Mutations at the interface between a nanobody and a PqqA binding protein

The target is a PqqA binding protein from Pseudomonadota, possibly represented here by a single domain.

Target sequence: MHDDSIPTLAPSHRFQWEEAQNCYVLLYPEGMVKLNPSAAEILKHCDGTQTVRAIIAALQQQYPDVDLEGDVHEFLEVAHGNGWLYPQG

Starting nanobody: EVQLVESGGGLVQPGRSLTLSCAASGFTVSDYNMGWYRQAPGKQRELVAAIGPLLTIYADSVKGRFTISRDNAKNSIYLQMNSLRPEDTALYYCARLELVDGKLRPDYWGQGTQVTVSS

The site spans a target strand from Gly31 to Leu35, loop residues including Asn36 and Trp84, and a helical surface between Asp71 and Asn82. The nanobody's CDR2 pairs with the strand through backbone hydrogen bonds, while CDR3 meets the helix. Numbering is sequential along each chain, and all mutations are in the nanobody. Structures and binding effects alike are computed, not measured. Each step is compared with the parent sequence, the best design so far.

1. Arginine in place of Gly102 reduces predicted binding. The backbone of this CDR3 glycine hydrogen-bonds to target Glu77, whereas the mutant cannot be placed reliably. A loop so close to the helix may have little room for a side chain.

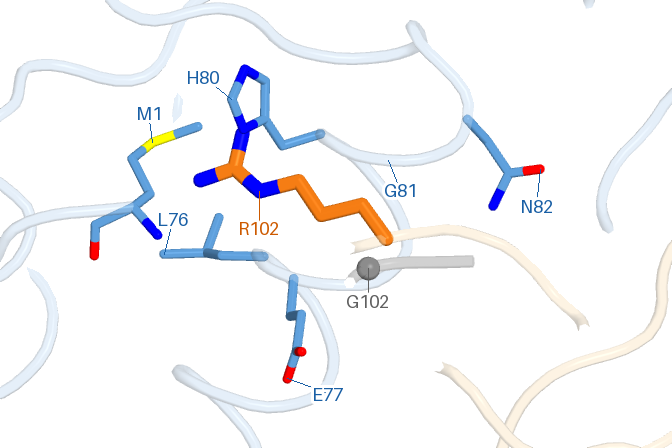
Arginine (orange) in place of Gly102 (gray), overlaid on the parent pose, with target Glu77, His80 and Gly81 in blue. These views use one predicted model apiece and draw its polar contacts as dashes; some don't hold up in repeat predictions, and the text doesn't count them.

2. Asparagine in place of Gly102 is also disfavored by the calculation. Its pose is uncertain, so the fate of the bond to target Glu77 is unknown. Even a smaller, neutral side chain appears costly, perhaps because the loop needs glycine's conformational freedom.

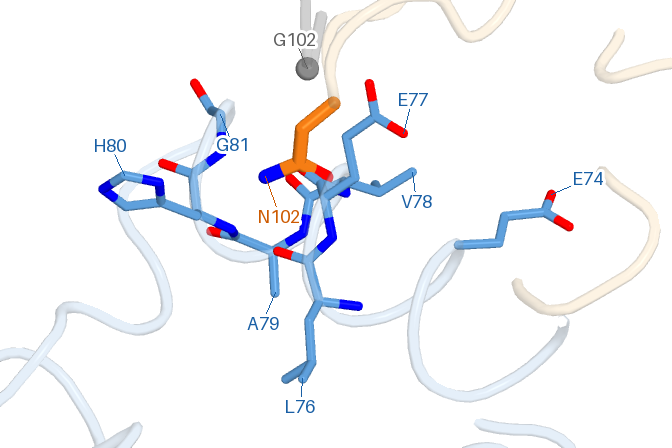
Asparagine in place of Gly102, overlaid on the parent pose near target Glu77, Val78 and Gly81.

3. With arginine in place of Tyr58, the modelled interaction gets weaker. This CDR2 tyrosine shares a backbone hydrogen bond with target Met32 and lies against target Met32 and Lys34. Arginine yields no dependable structure, but it removes the ring and could bring positive charge close to the lysine.

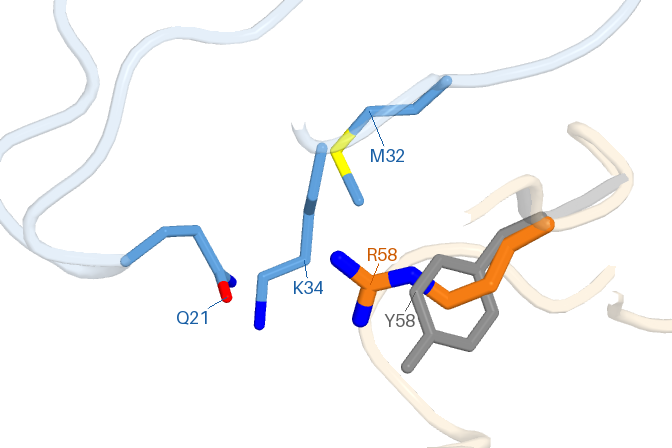
Arginine in place of Tyr58, overlaid on the parent pose beside target Met32 and Lys34.

4. Aspartate in place of Ile57 is predicted to destabilize the complex. The isoleucine, in CDR2, rests on target Val33 and Trp84. The mutant's contacts are unresolved, though burying a carboxylate against these hydrophobic residues would probably be costly.

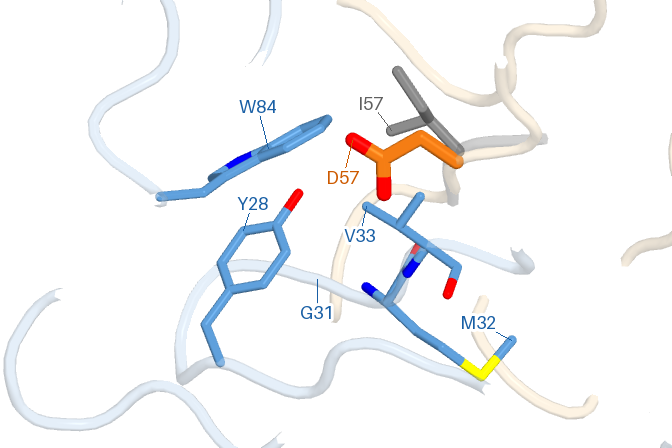
Aspartate in place of Ile57, overlaid on the parent pose by target Val33 and Trp84.

5. Predicted binding is reduced by arginine in place of Lys103. The CDR3 lysine touches target Gly81 and hydrogen-bonds to its backbone, while the mutant has no well-defined placement. Since charge is conserved, the broader guanidinium group may be the difficulty.

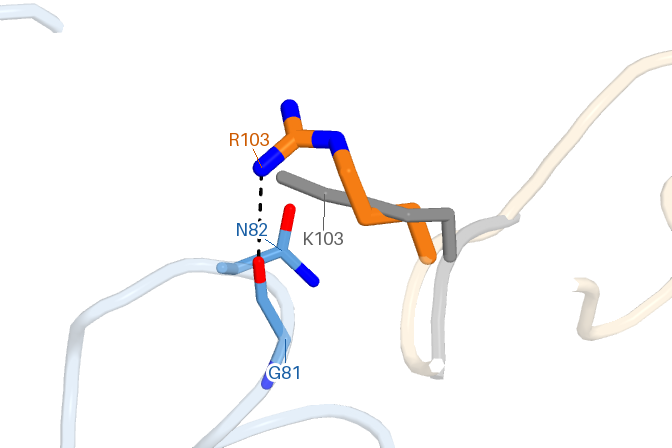
Arginine in place of Lys103, with target Gly81 and Asn82.

6. The calculation disfavors phenylalanine in place of Tyr58. The ring that covered target Met32 and Lys34 is retained, yet the binding mode becomes uncertain. Only the hydroxyl is removed, and the parent's contacts do not explain why it matters.

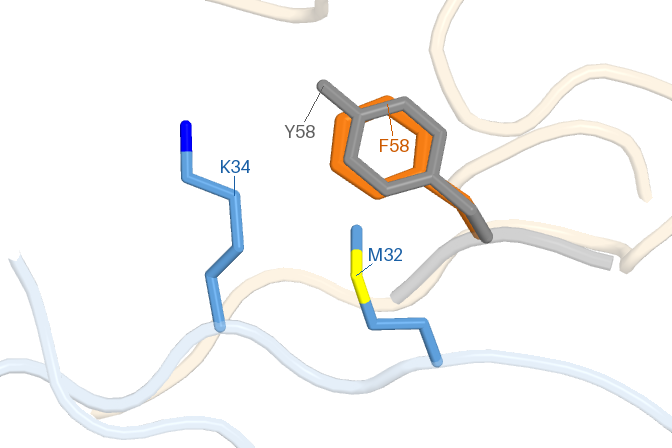
Phenylalanine in place of Tyr58, with target Met32 and Lys34.

7. Arginine in place of Leu54 weakens the modelled interaction. This CDR2 leucine pairs its backbone with target Asn36 and nestles against target Asp71, Glu74 and Phe75. Despite the nearby acids, arginine gives no trustworthy pose, suggesting that compact hydrophobic packing matters more here than complementary charge.

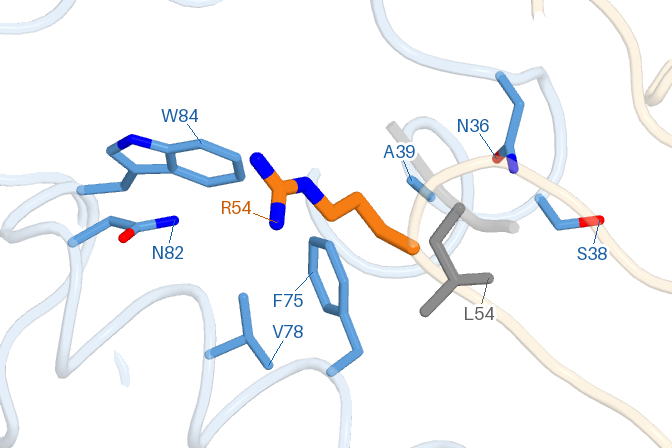
Arginine in place of Leu54, with target Asn36, Phe75, Val78 and Trp84.

8. Leucine in place of Gly52 greatly improves predicted binding, and this mutant becomes the parent sequence. Glycine made no consistent contact, whereas leucine reaches from CDR2 to target Val78, probably filling a gap with hydrophobic surface. Elsewhere in the nanobody, Leu54 gains packing with target Asn36, Leu55 meets target Leu35, and the Gly102 backbone bonds to target Asn82. Nanobody Pro53 loses its backbone bond to target Asn36, and Lys103 its packing against target Gly81.

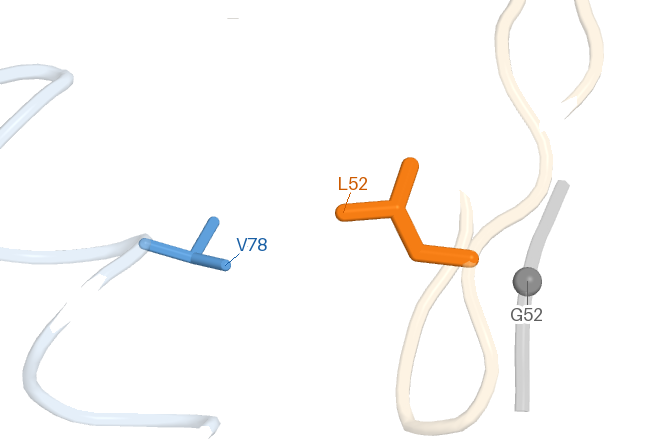
Leucine in place of Gly52, with target Val78.

9. Isoleucine in place of Leu55 is predicted to destabilize the complex. Both isomers contact target Val33, Leu35, Phe75 and Trp84, but the CDR2 neighbor Leu54 loses touch with target Phe75. Branching closer to the backbone may disturb a closely fitted hydrophobic cluster.

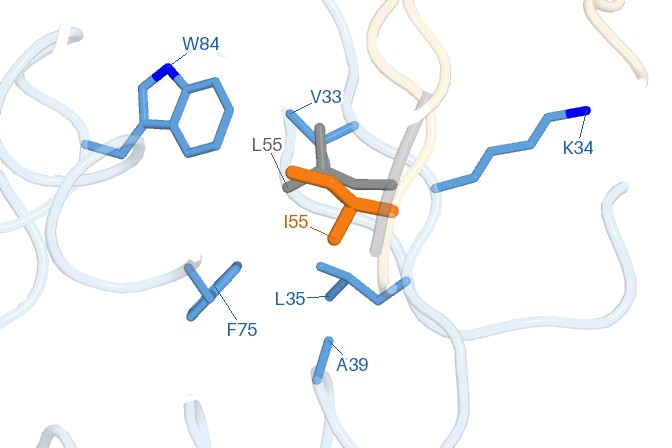
Isoleucine in place of Leu55, among target Val33, Leu35, Phe75 and Trp84.

10. With tyrosine in place of Ala59, the modelled interaction gets much weaker. Alanine, at the end of CDR2, only grazes target Glu30 and Gly31, and the mutant cannot be positioned with confidence. The long phenolic side chain may be difficult to accommodate there.

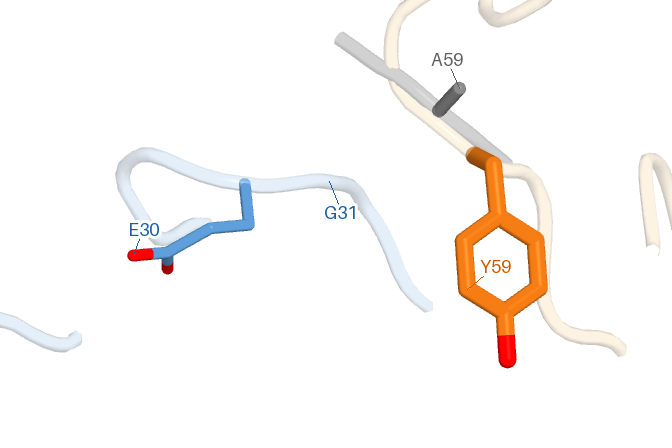
Tyrosine in place of Ala59, with target Glu30 and Gly31.

11. Glutamine in place of Leu55 is strongly disfavored by the calculation. No reliable arrangement replaces leucine's packing with target Val33, Leu35, Phe75 and Trp84. A polar amide probably suits this patch poorly, and the milder penalty for isoleucine suggests that hydrophobicity matters first and shape second.

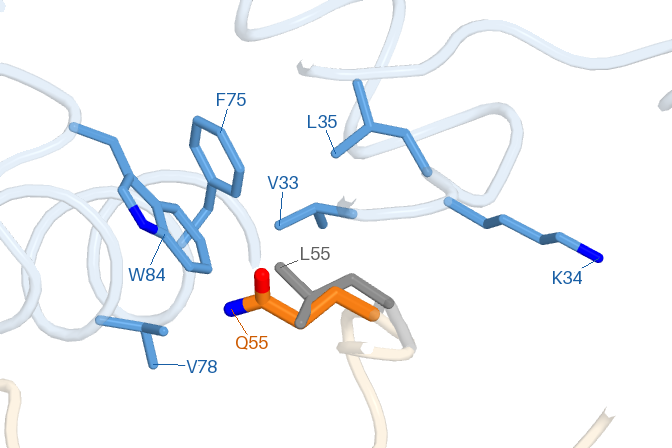
Glutamine in place of Leu55, overlaid on the parent pose among target Val33, Leu35, Phe75 and Trp84.

12. Isoleucine in place of Thr56 reduces predicted binding. This CDR2 position keeps its backbone hydrogen bond with target Lys34, and nanobody Asp60 gains contact with target Pro29, so the contacts leave the loss unexplained. A nonpolar group may be a poorer neighbor for the lysine.

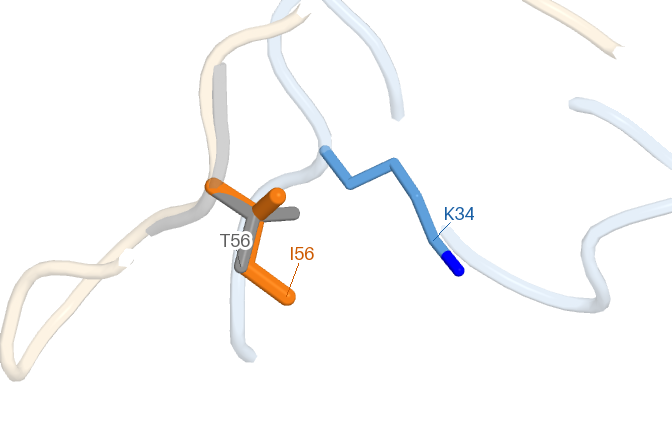
Isoleucine in place of Thr56, with target Lys34.

13. Predicted binding falls sharply with glutamine in place of Tyr58. The ring that lay on target Met32 and Lys34 is gone, and the new geometry is indeterminate. With arginine and phenylalanine also disfavored, the position seems to need both ring and hydroxyl.

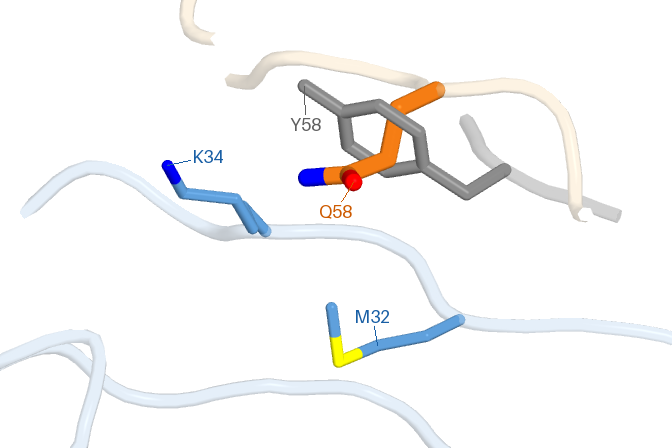
Glutamine in place of Tyr58, with target Met32 and Lys34.

14. Glutamate in place of Thr56 is predicted to stabilize the complex and joins Leu52 in the parent sequence. It preserves the backbone bond with target Lys34 and adds a salt bridge to it. Nanobody Asp60 and Lys103 gain packing with target Pro29 and Gly81, respectively, while nanobody Ile57 and Leu99 lose theirs with target Val33 and Glu77. The charge pair, which neither threonine nor isoleucine can supply, is the likeliest source of the gain.

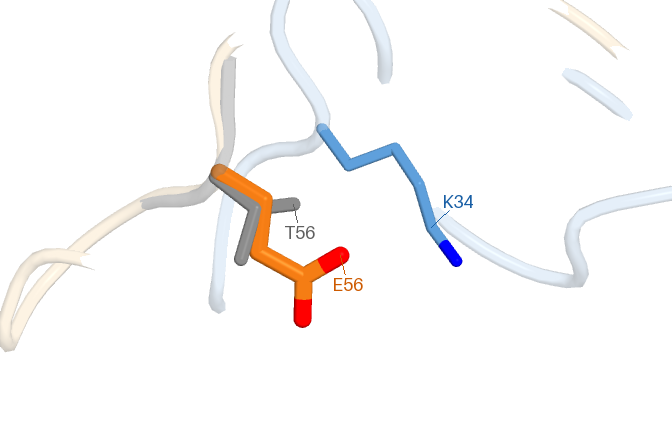
Glutamate in place of Thr56, with target Lys34.

15. Asparagine in place of Gly102, now in the updated parent sequence, makes the modelled interaction far weaker. The backbone bond to target Asn82 disappears, leaving only glancing contact with the helix. Nanobody Leu54, Asp60 and Lys103 also lose packing with target Glu74, Pro29 and Gly81, respectively, suggesting that a side chain here disturbs the wider interface.

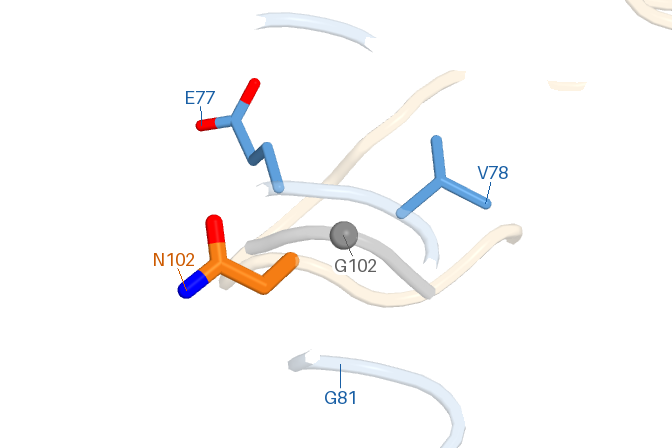
Asparagine in place of Gly102, with target Glu77, Val78 and Gly81.

16. Histidine in place of Ala59 leaves predicted binding essentially unchanged, and alanine is retained. Both residues merely brush target Glu30 and Gly31. Histidine's smaller ring may fit where tyrosine's does not, without adding a useful interaction.

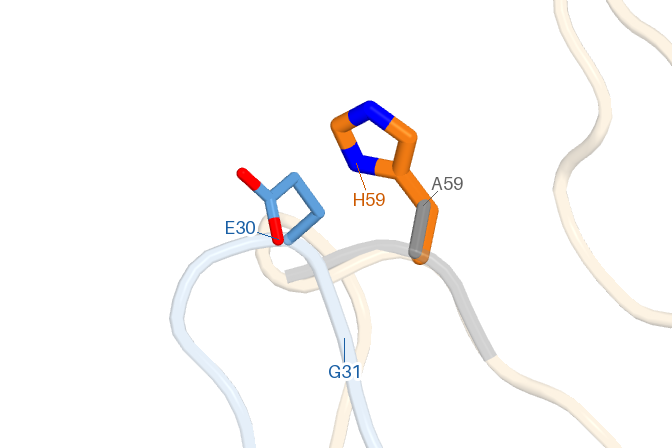
Histidine in place of Ala59, with target Glu30 and Gly31.

The best design carries leucine in place of Gly52 and glutamate in place of Thr56. Its interface is confidently modelled, and its predicted binding is greatly improved over the start.

Final nanobody: EVQLVESGGGLVQPGRSLTLSCAASGFTVSDYNMGWYRQAPGKQRELVAAILPLLEIYADSVKGRFTISRDNAKNSIYLQMNSLRPEDTALYYCARLELVDGKLRPDYWGQGTQVTVSS

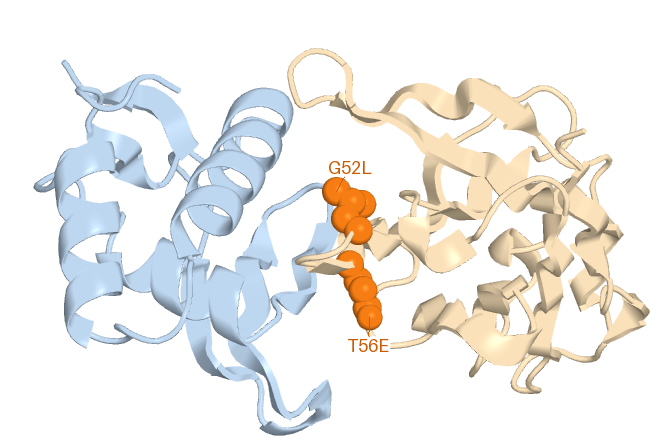
The final complex, with the target pale blue, the nanobody pale orange, and its Leu52 and Glu56 side chains as orange spheres.

Against this target, the predictions favor a CDR2 whose backbone pairs with target Met32, Lys34 and Asn36 while its side chains cover the adjoining hydrophobic surface. In the nanobody, that means Leu52 against target Val78, Leu54 against target Phe75, Leu55 among target Val33, Leu35, Phe75 and Trp84, and Ile57 against target Trp84. They also favor glutamate at position 56 to pair with target Lys34, and tyrosine at 58 over target Met32 and Lys34. In CDR3, Gly102 and Lys103 are preferred beside the target helix. The changes to avoid, by the same predictions, are charged or polar substitutes for the hydrophobic residues at 54, 55 and 57, isoleucine at 56, tyrosine at 59, and added bulk at 102. Even conservative exchanges at 55, 58 and 103 are computed to weaken binding.